The starting design is a nanobody that, as modelled, meets its target, pyruvate synthase from Vulcanisaeta, with its CDR2 and CDR3 loops.

Target sequence: MSEVREIIFYGKSGDGVHAVADQLVQRLIKQGFYVISYPEYDPERRETLAKIHVRVSREPIHVRGPVMNPEIAVFFDVRLLRDNQEALGARKIIVNSPSRELVTKYVGNVNGEIISINLNELRRTGADYTTQVVNLIIDTLLNGYTR

Starting nanobody: QVQLVESGGGLVQAGDSLRLSCAASGRTSSLLGSGWFRQALGKEREFVAVINLIFGRTYYTDSVKGRFTISRDNAKNTVYLQMNSLKPEDTAVYYCARSRRSLLAELRSESGMDYWGQGTQVTVSS

Modelled complex:
């Protein structure tokens, strides 16, 4: 099996998106995966988007360019769903939102699974939310890989 | 300092349903994962279903997929196993367990669990 798995993270500067993506990459590399990660920046000083493109494989990765059709899309701000239509085709859409109802208002119906998480509530529990979000993503990916 | 109490076991006929409950008490705030394991007579204990208590993600052993559902009620500090379309092969003592870990791959192993219940017998007659 040599399938390349593709993830896009969507967030804003300072919301924790980079920390989650960085930990995911490091943990996957330590588990023996090949990982390519590259940020996409808007040089025009917009605060509304930080995109991070991630590819993961058990084999060397030869695919180039930005991720166009992610398998997993991770949104740190529910409002970003409106402007990032490529993510609506993902099999898993993980979105930071106070409720699933609010997610539905932003996107309506999608074909994939929506996983609504509330990072503010998670922070209040004392859990390391970065690690817990990374664990969620790794659990999703493990179905396609063995050590 | 954590106590787990299972309930809901019993004797049923093939095709019936049962719902197991596992109520936790004590210092449970650091427990981020849970699961059900079972041990049939003369066999090793095996995982049945596991759940990440943070996000509610689940994983099932192949023989129960589509028939069993693990769920949680965090307000009651309780985890459930709904067992539908029961088969004689499901006969076992069912144990609930809790863990400080939340990664599903680690919860599938007995070594990934920190606290265990006493077990409840499920017997499915043909």
């Amino acid at each position: 099996m040599s399938e390349v798995r593709e993830i896009i993270f969507y967030g804003k500067s300072g919301d924790g998106v980079h920390a989650v993506a960085d930990q995911l990459v490091q943990r996957l590399i330590k588990q023996g995966f090949y990982v390519i990660s590259y940020p996409e920046y808007d040089p025009e000083r917009r605060e509304t988007l930080a995109k991070i493109h991630v590819r993961v494989s058990r084999e060397p990765i030869h695919v180039r360019g930005p991720v166009m059709n992610p398998e997993i899309a991770v949104f740190f701000d529910v409002r970003l769903l409106r402007d990032n239509q490529e993510a609506l085709g993902a099999r898993k859409i993980i979105v930071n939102s106070p409720s699933r109802e609010l997610v539905t208002k932003y996107v309506g119906n999608v074909n994939g699974e929506i996983i609504s998480i509330n990072l503010n509530e998670l922070r209040r529990t004392g859990a390391d939310y970065t690690t817990q979000v990374v664990n969620l993503i790794i659990d999703t990916l493990l179905n396609g890989y063995t050590r | 300092q954590v106590q787990l109490v299972e309930s809901g076991g019993g004797l049923v006929q093939a095709g019936d349903s049962l719902r197991l409950s596992c109520a936790a008490s004590g210092r449970t705030s650091s427990l981020l994962g849970s699961g059900w394991f079972r041990q049939a007579l003369g066999k090793e204990r095996e995982f049945v279903a596991v759940i990440n208590l943070i996000f509610g993600r689940t994983y099932y052993t192949d023989s129960v997929k589509g028939r069993f559902t693990i769920s949680r009620d965090n307000a009651k500090n309780t985890v459930y196993l709904q067992m539908n379309s029961l088969k004689p092969e499901d006969t076992a003592v069912y144990y609930c367990a809790r863990s400080r870990r939340s990664l599903l791959a680690e919860l599938r192993s007995e070594s990934g669990m920190d606290y265990w219940g006493q077990g409840t017998q499920v017997t499915v007659s043909s």

Residues are numbered sequentially along each chain, not by an antibody scheme. All structures here are computed, and every effect on binding is judged from those predictions rather than measured.

In CDR2, the binder's Ile54, Phe55 and Arg57 lie against a helix and neighbouring strand of the target, while Tyr59 reaches the loop beyond that helix. In CDR3, Ser102, Leu103 and Leu104 line up along the same helix. Each candidate is made from the incumbent, the best design so far, and compared with it.

## Tyrosine at 55

Does Phe55→Tyr reduce the binder's predicted affinity for the target? Yes, sharply. In the incumbent, this CDR2 ring nestles among the target's Ile117, Leu122, Gln132 and Leu136. The candidate has no reliable pose. Tyrosine adds only a hydroxyl, but this mostly greasy patch probably lacks the room or the hydrogen-bond partner it needs.

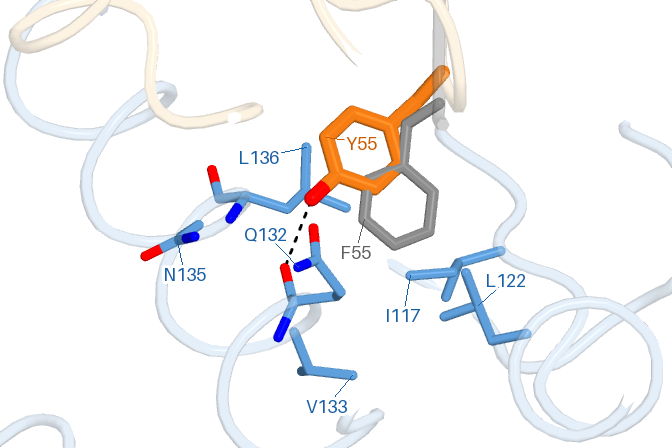
Phe55→Tyr near the target's Ile117, Leu122, Gln132 and Leu136, with the old side chain gray, the new one orange and target residues blue. The close-ups each come from a single predicted structure, whose polar contacts are dashed; some don't hold up in repeat predictions, and the text doesn't count them.

## Proline at 103

Is the target expected to be bound less tightly after Leu103→Pro? Yes, far less tightly. This CDR3 leucine rests on Asn135, Ile138 and Asp139 of the target helix, and without it the binder cannot be placed with confidence. Proline has less reach and restricts the backbone, so it may both lose the packing and distort the loop.

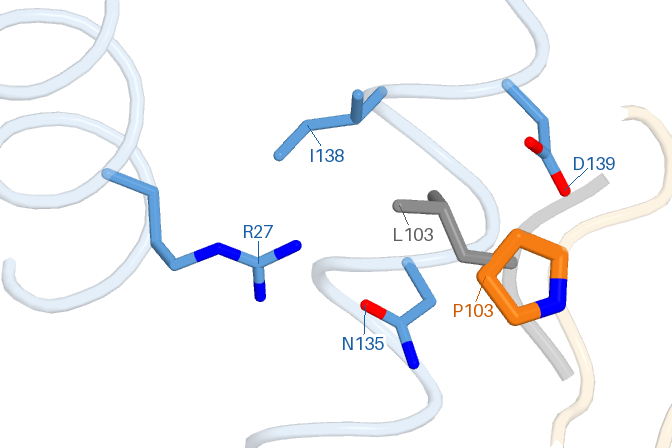
Leu103→Pro beside the target's Asn135, Ile138 and Asp139.

## Aspartate at 59

Does Tyr59→Asp help or hurt predicted binding? It hurts badly. The CDR2 tyrosine leans on the target's Asn143, whereas the candidate finds no dependable position. A short, charged side chain is presumably a poor substitute for the ring's broad surface.

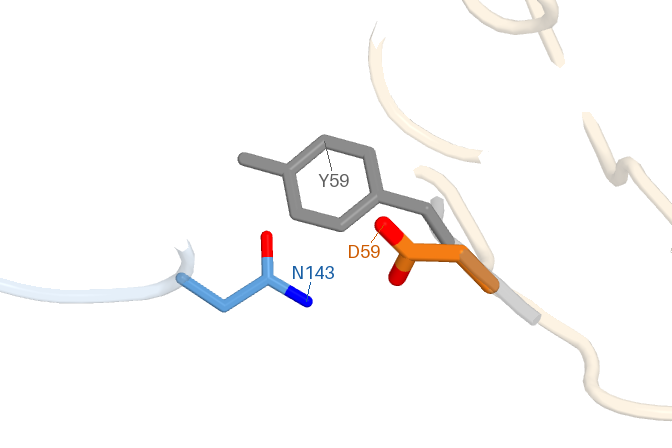
Tyr59→Asp beside the target's Asn143.

## Glutamate at 103

Before Leu103→Glu goes on an order sheet, is it predicted to hurt binding? Yes, binding suffers greatly in the model, and no trustworthy pose remains. In leucine's place, a carboxylate would sit against the target's nonpolar Ile138 and acidic Asp139. Together with the proline result, this suggests that the site wants a hydrophobic side chain with leucine's reach.

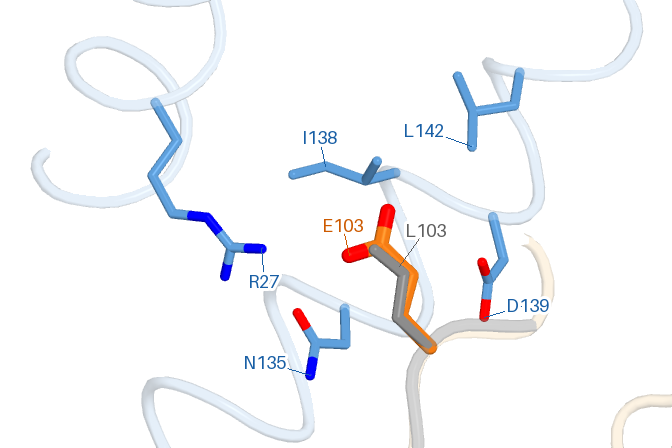
Leu103→Glu, laid onto the earlier design's pose, near the target's Asn135, Ile138 and Asp139.

## Arginine at 104

What does Leu104→Arg do to the predicted strength of the complex? It weakens it greatly. The binder's Leu104, in CDR3, touches the target's Asp139 and hydrogen-bonds to it through its backbone. Arginine could in principle pair with that acid, but the candidate yields no convincing pose. The old contacts do not reveal why, though leucine may help hold the loop in shape.

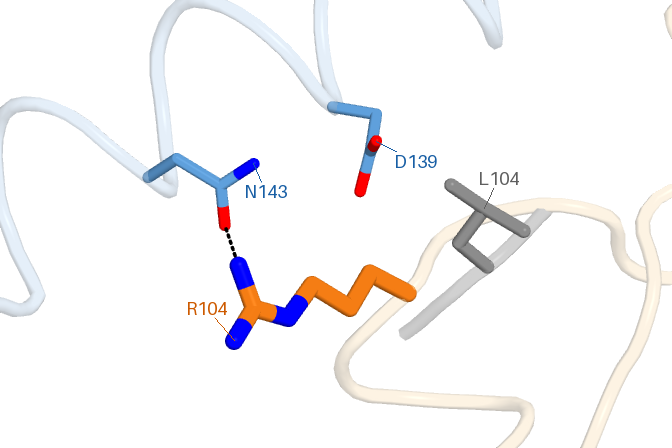
Leu104→Arg near the target's Asp139 and Asn143.

## Leucine at 57

Does Arg57→Leu reduce the computed affinity? Yes, it does. This CDR2 arginine has mixed surroundings: it forms a salt bridge with the target's Glu113 and lies against Ile115 and Leu136, but also comes close to the like-charged Lys92. Leucine removes both attraction and repulsion, and the pose becomes uncertain. Hydrophobicity alone seems insufficient here.

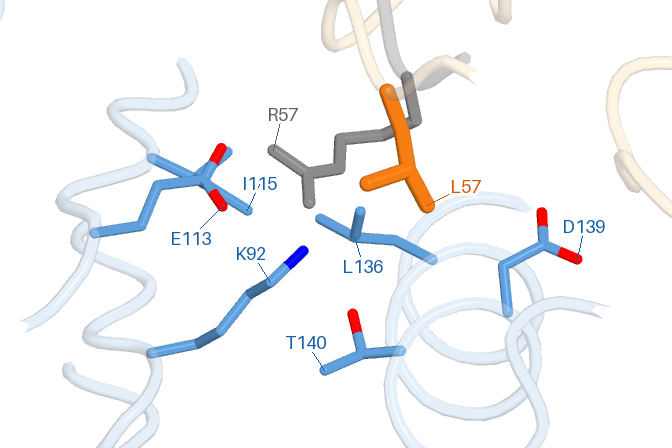
Arg57→Leu among the target's Lys92, Glu113, Ile115 and Leu136.

## Serine at 55

Will the modelled hold on the target be looser after Phe55→Ser? Yes, much looser, and no credible pose emerges. Small, polar serine cannot cover the target's Ile117, Leu122 and Leu136 as the ring does. The likely cost is the loss of that buried nonpolar surface.

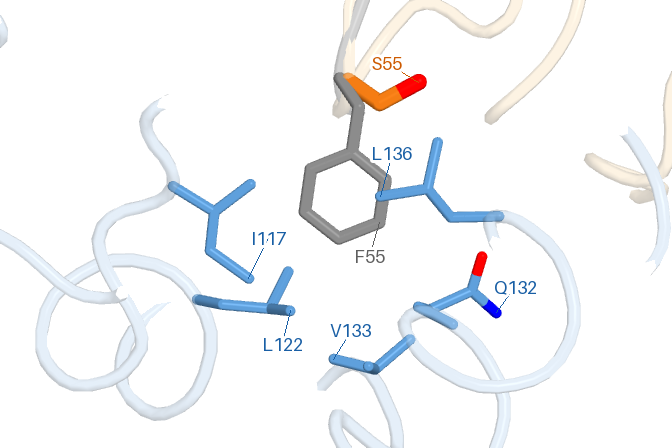
Phe55→Ser, laid onto the earlier design's pose, facing the target's Ile117, Leu122, Gln132 and Leu136.

## Asparagine at 57

Is Arg57→Asn predicted to help or hurt? It helps, and this candidate becomes the incumbent. The pose shifts, and asparagine keeps the contact with the target's Leu136 while giving up Ile115, the salt bridge to Glu113 and the closeness to Lys92. Relief of charge repulsion cannot be the whole explanation, because leucine also removes the charge. A compact, neutral, polar side chain may simply let the loop seat better.

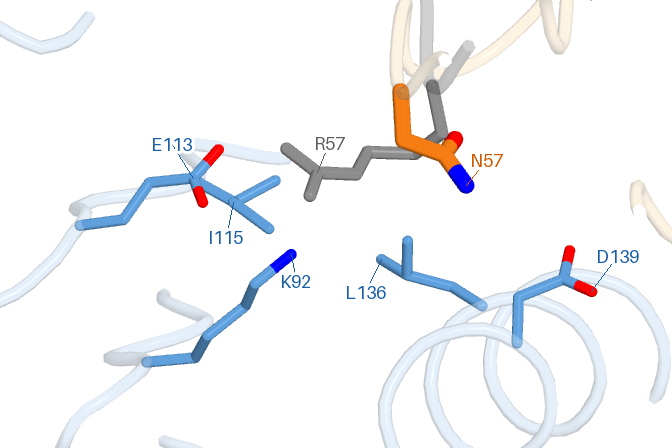
Arg57→Asn among the target's Lys92, Glu113, Ile115 and Leu136.

## Serine at 108

Before anyone orders Arg108→Ser, is it expected to hurt binding? Yes, predicted binding suffers. This CDR3 arginine only grazes the target's Asn143, and serine makes no consistent contact. So faint a touch hardly explains the loss, although the long side chain may also support the loop.

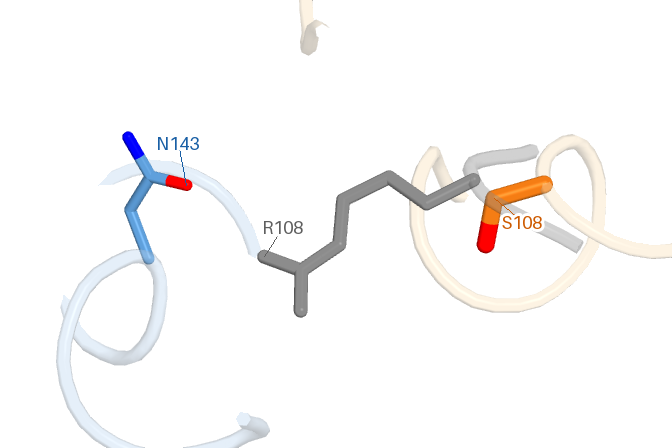
Arg108→Ser near the target's Asn143.

## Phenylalanine at 108

How does Arg108→Phe affect the computed strength of the complex? It weakens it severely. The light contact with the target's Asn143 gives way to a model with no reliable placement. Since both a small residue and a bulky ring fare worse, arginine's combination of length, flexibility and polarity probably matters.

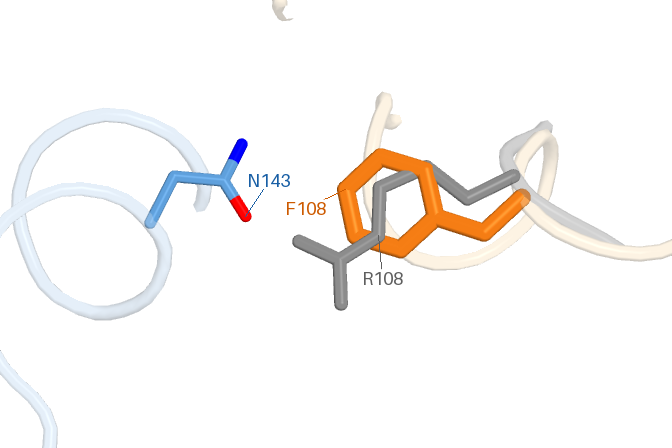
Arg108→Phe, laid onto the earlier design's pose, near the target's Asn143.

## Serine at 52

Does Asn52→Ser lower the predicted affinity? Yes, it lowers it. Neither side chain at this CDR2 position touches the target consistently, so the contacts offer no explanation. Asparagine may help organize the loop that presents the binder's Ile54 and Phe55.

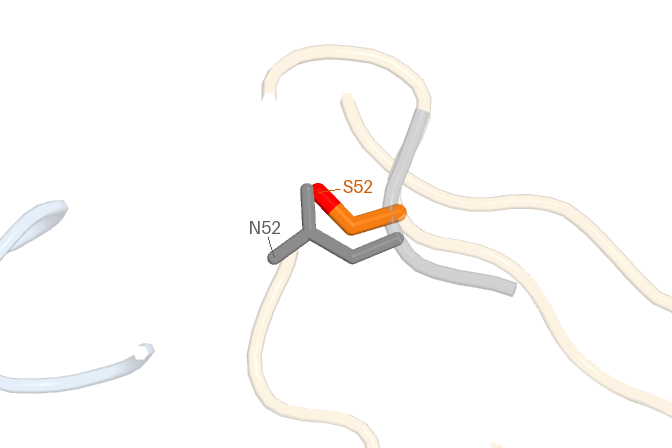
Asn52→Ser, with no target residue close enough to be drawn.

## Phenylalanine at 59

Is the target predicted to be held less tightly after Tyr59→Phe? No, about equally tightly, so the incumbent keeps its tyrosine. Phenylalanine preserves the contact with the target's Asn143 and also reaches its Tyr145, without clear benefit. Set beside the aspartate result, this suggests that the ring matters and the hydroxyl is dispensable.

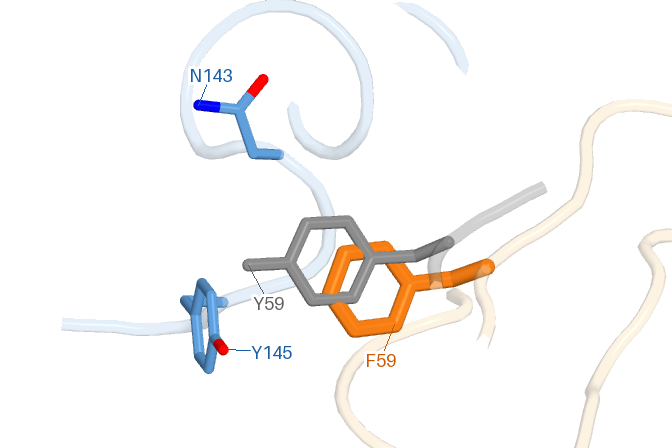
Tyr59→Phe beside the target's Asn143 and Tyr145.

## Serine at 105

Does Ala105→Ser help or hurt in the model? Neither, to any real degree, and the change is not kept. In the incumbent, the backbone of this CDR3 alanine hydrogen-bonds to the target's Asp139, which serine only brushes. The contacts do not show why that costs so little, but the added hydroxyl gains no evident partner.

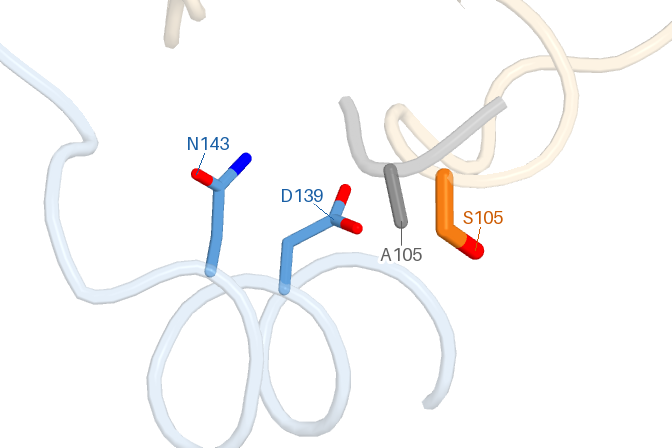
Ala105→Ser near the target's Asp139 and Asn143.

## Aspartate at 102

Should anyone ordering Ser102→Asp expect binding to suffer? No, it is predicted to help, and the change is carried forward alongside Asn57. The CDR3 serine hydrogen-bonds to the target's Gln132 and Asn135. Aspartate drops the bond to Gln132, but keeps one to Asn135 and also fits snugly against that residue. A carboxylate is a strong acceptor for an amide's NH group, so the quality of this pairing may outweigh the lost bond.

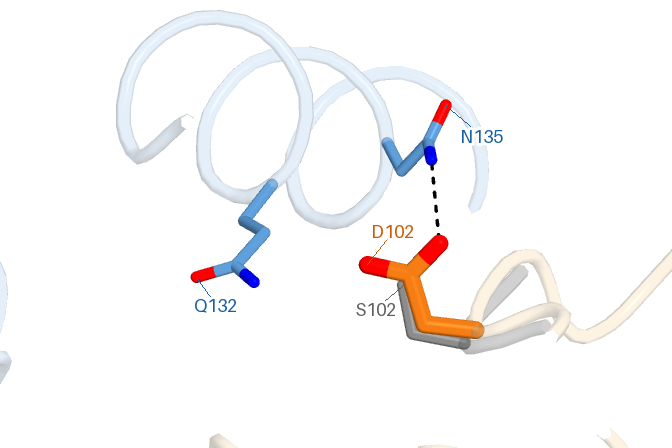
Ser102→Asp beside the target's Gln132 and Asn135.

## Isoleucine at 55

What is Phe55→Ile expected to do to the strength of the complex? It weakens it drastically. In the current incumbent, the ring touches the target's Val133 as well as Ile117, Leu122, Gln132 and Leu136, while the candidate has no dependable pose. Isoleucine is hydrophobic but smaller and branched. With tyrosine and serine also faring poorly, the patch appears to favor a flat, wholly nonpolar ring.

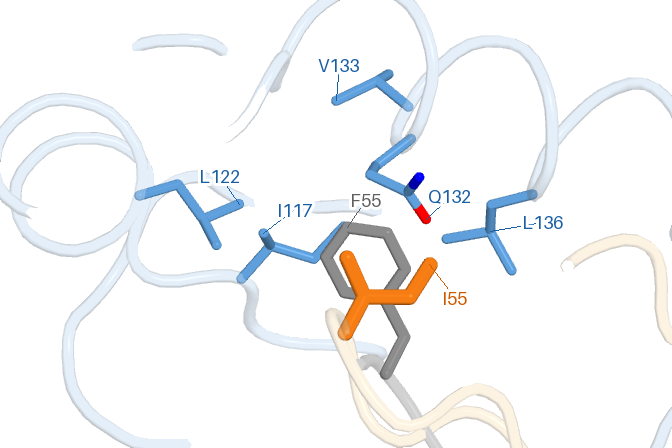
Phe55→Ile among the target's Ile117, Leu122, Gln132, Val133 and Leu136.

## Leucine at 105

Does Ala105→Leu reduce the modelled affinity? No, it raises it, and this candidate becomes the incumbent. The backbone hydrogen bond to the target's Asp139 survives, and the longer side chain now lies against its Leu142 and Asn143. The binder's Arg108 also gains a hydrogen bond to Asn143. Leucine probably helps by covering surface that alanine and serine are too short to reach.

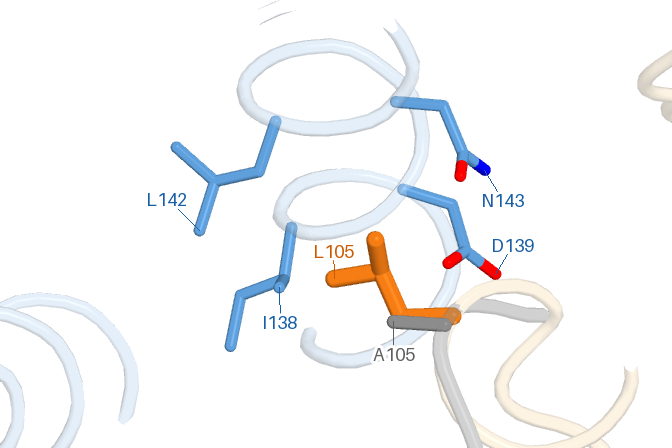
Ala105→Leu near the target's Ile138, Asp139, Leu142 and Asn143.

## Valine at 32

Will the predicted grip on the target be looser after Leu32→Val? Yes, far looser, so leucine stays. This CDR1 residue just skims the target's Gln132, and valine makes no lasting contact. That small difference does not account for so large a loss. Leucine may instead brace the neighbouring binding loops.

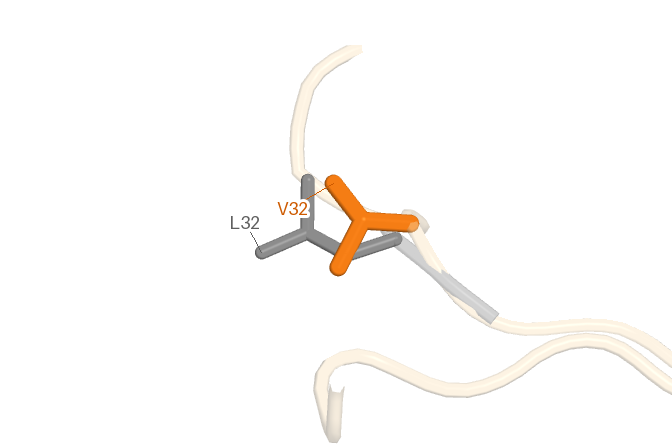
Leu32→Val, with the old binder laid onto the new pose and no target residue close enough to be drawn.

## What the target wants

The best design carries Arg57→Asn + Ser102→Asp + Ala105→Leu. It is predicted to bind far better than the start, with a confidently modelled interface.

Final nanobody: QVQLVESGGGLVQAGDSLRLSCAASGRTSSLLGSGWFRQALGKEREFVAVINLIFGNTYYTDSVKGRFTISRDNAKNTVYLQMNSLKPEDTAVYYCARSRRDLLLELRSESGMDYWGQGTQVTVSS

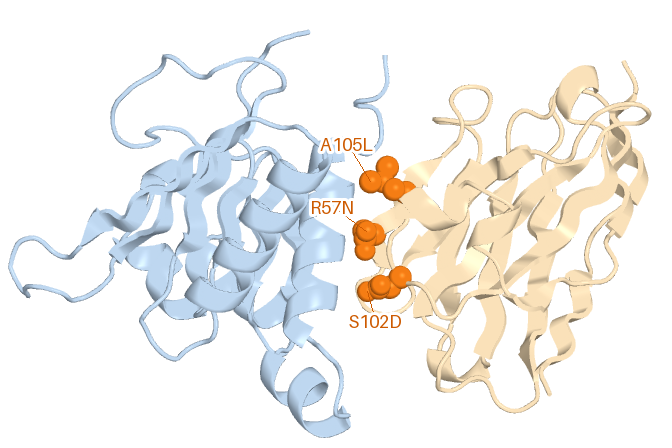
The whole final complex, with the target pale blue, the binder pale orange and the side chains that differ from the start shown as orange spheres.

In CDR2, the predictions favor phenylalanine at binder position 55, against the target's Ile117, Leu122, Val133 and Leu136, with Ile54 alongside on the target's Gln132. They favor compact, polar asparagine at 57 over arginine or leucine, and an aromatic ring at 59, facing the target's Asn143.

In CDR3, they favor aspartate at 102 to pair with the target's Asn135, followed by leucines at 103, 104 and 105. Leu103 covers the target's Ile138, the backbones of Leu104 and Leu105 bond to its Asp139, and Leu105 extends to its Leu142. Long, polar arginine suits binder position 108, where it bonds to the target's Asn143.

The predictions argue against a hydroxyl or a smaller side chain at 55, an acid at 59, proline or glutamate at 103, and arginine at 104, despite the acid nearby. They also discourage trimming the binder's Leu32, Asn52 or Arg108, since a residue with little or no direct contact can still matter to the modelled complex.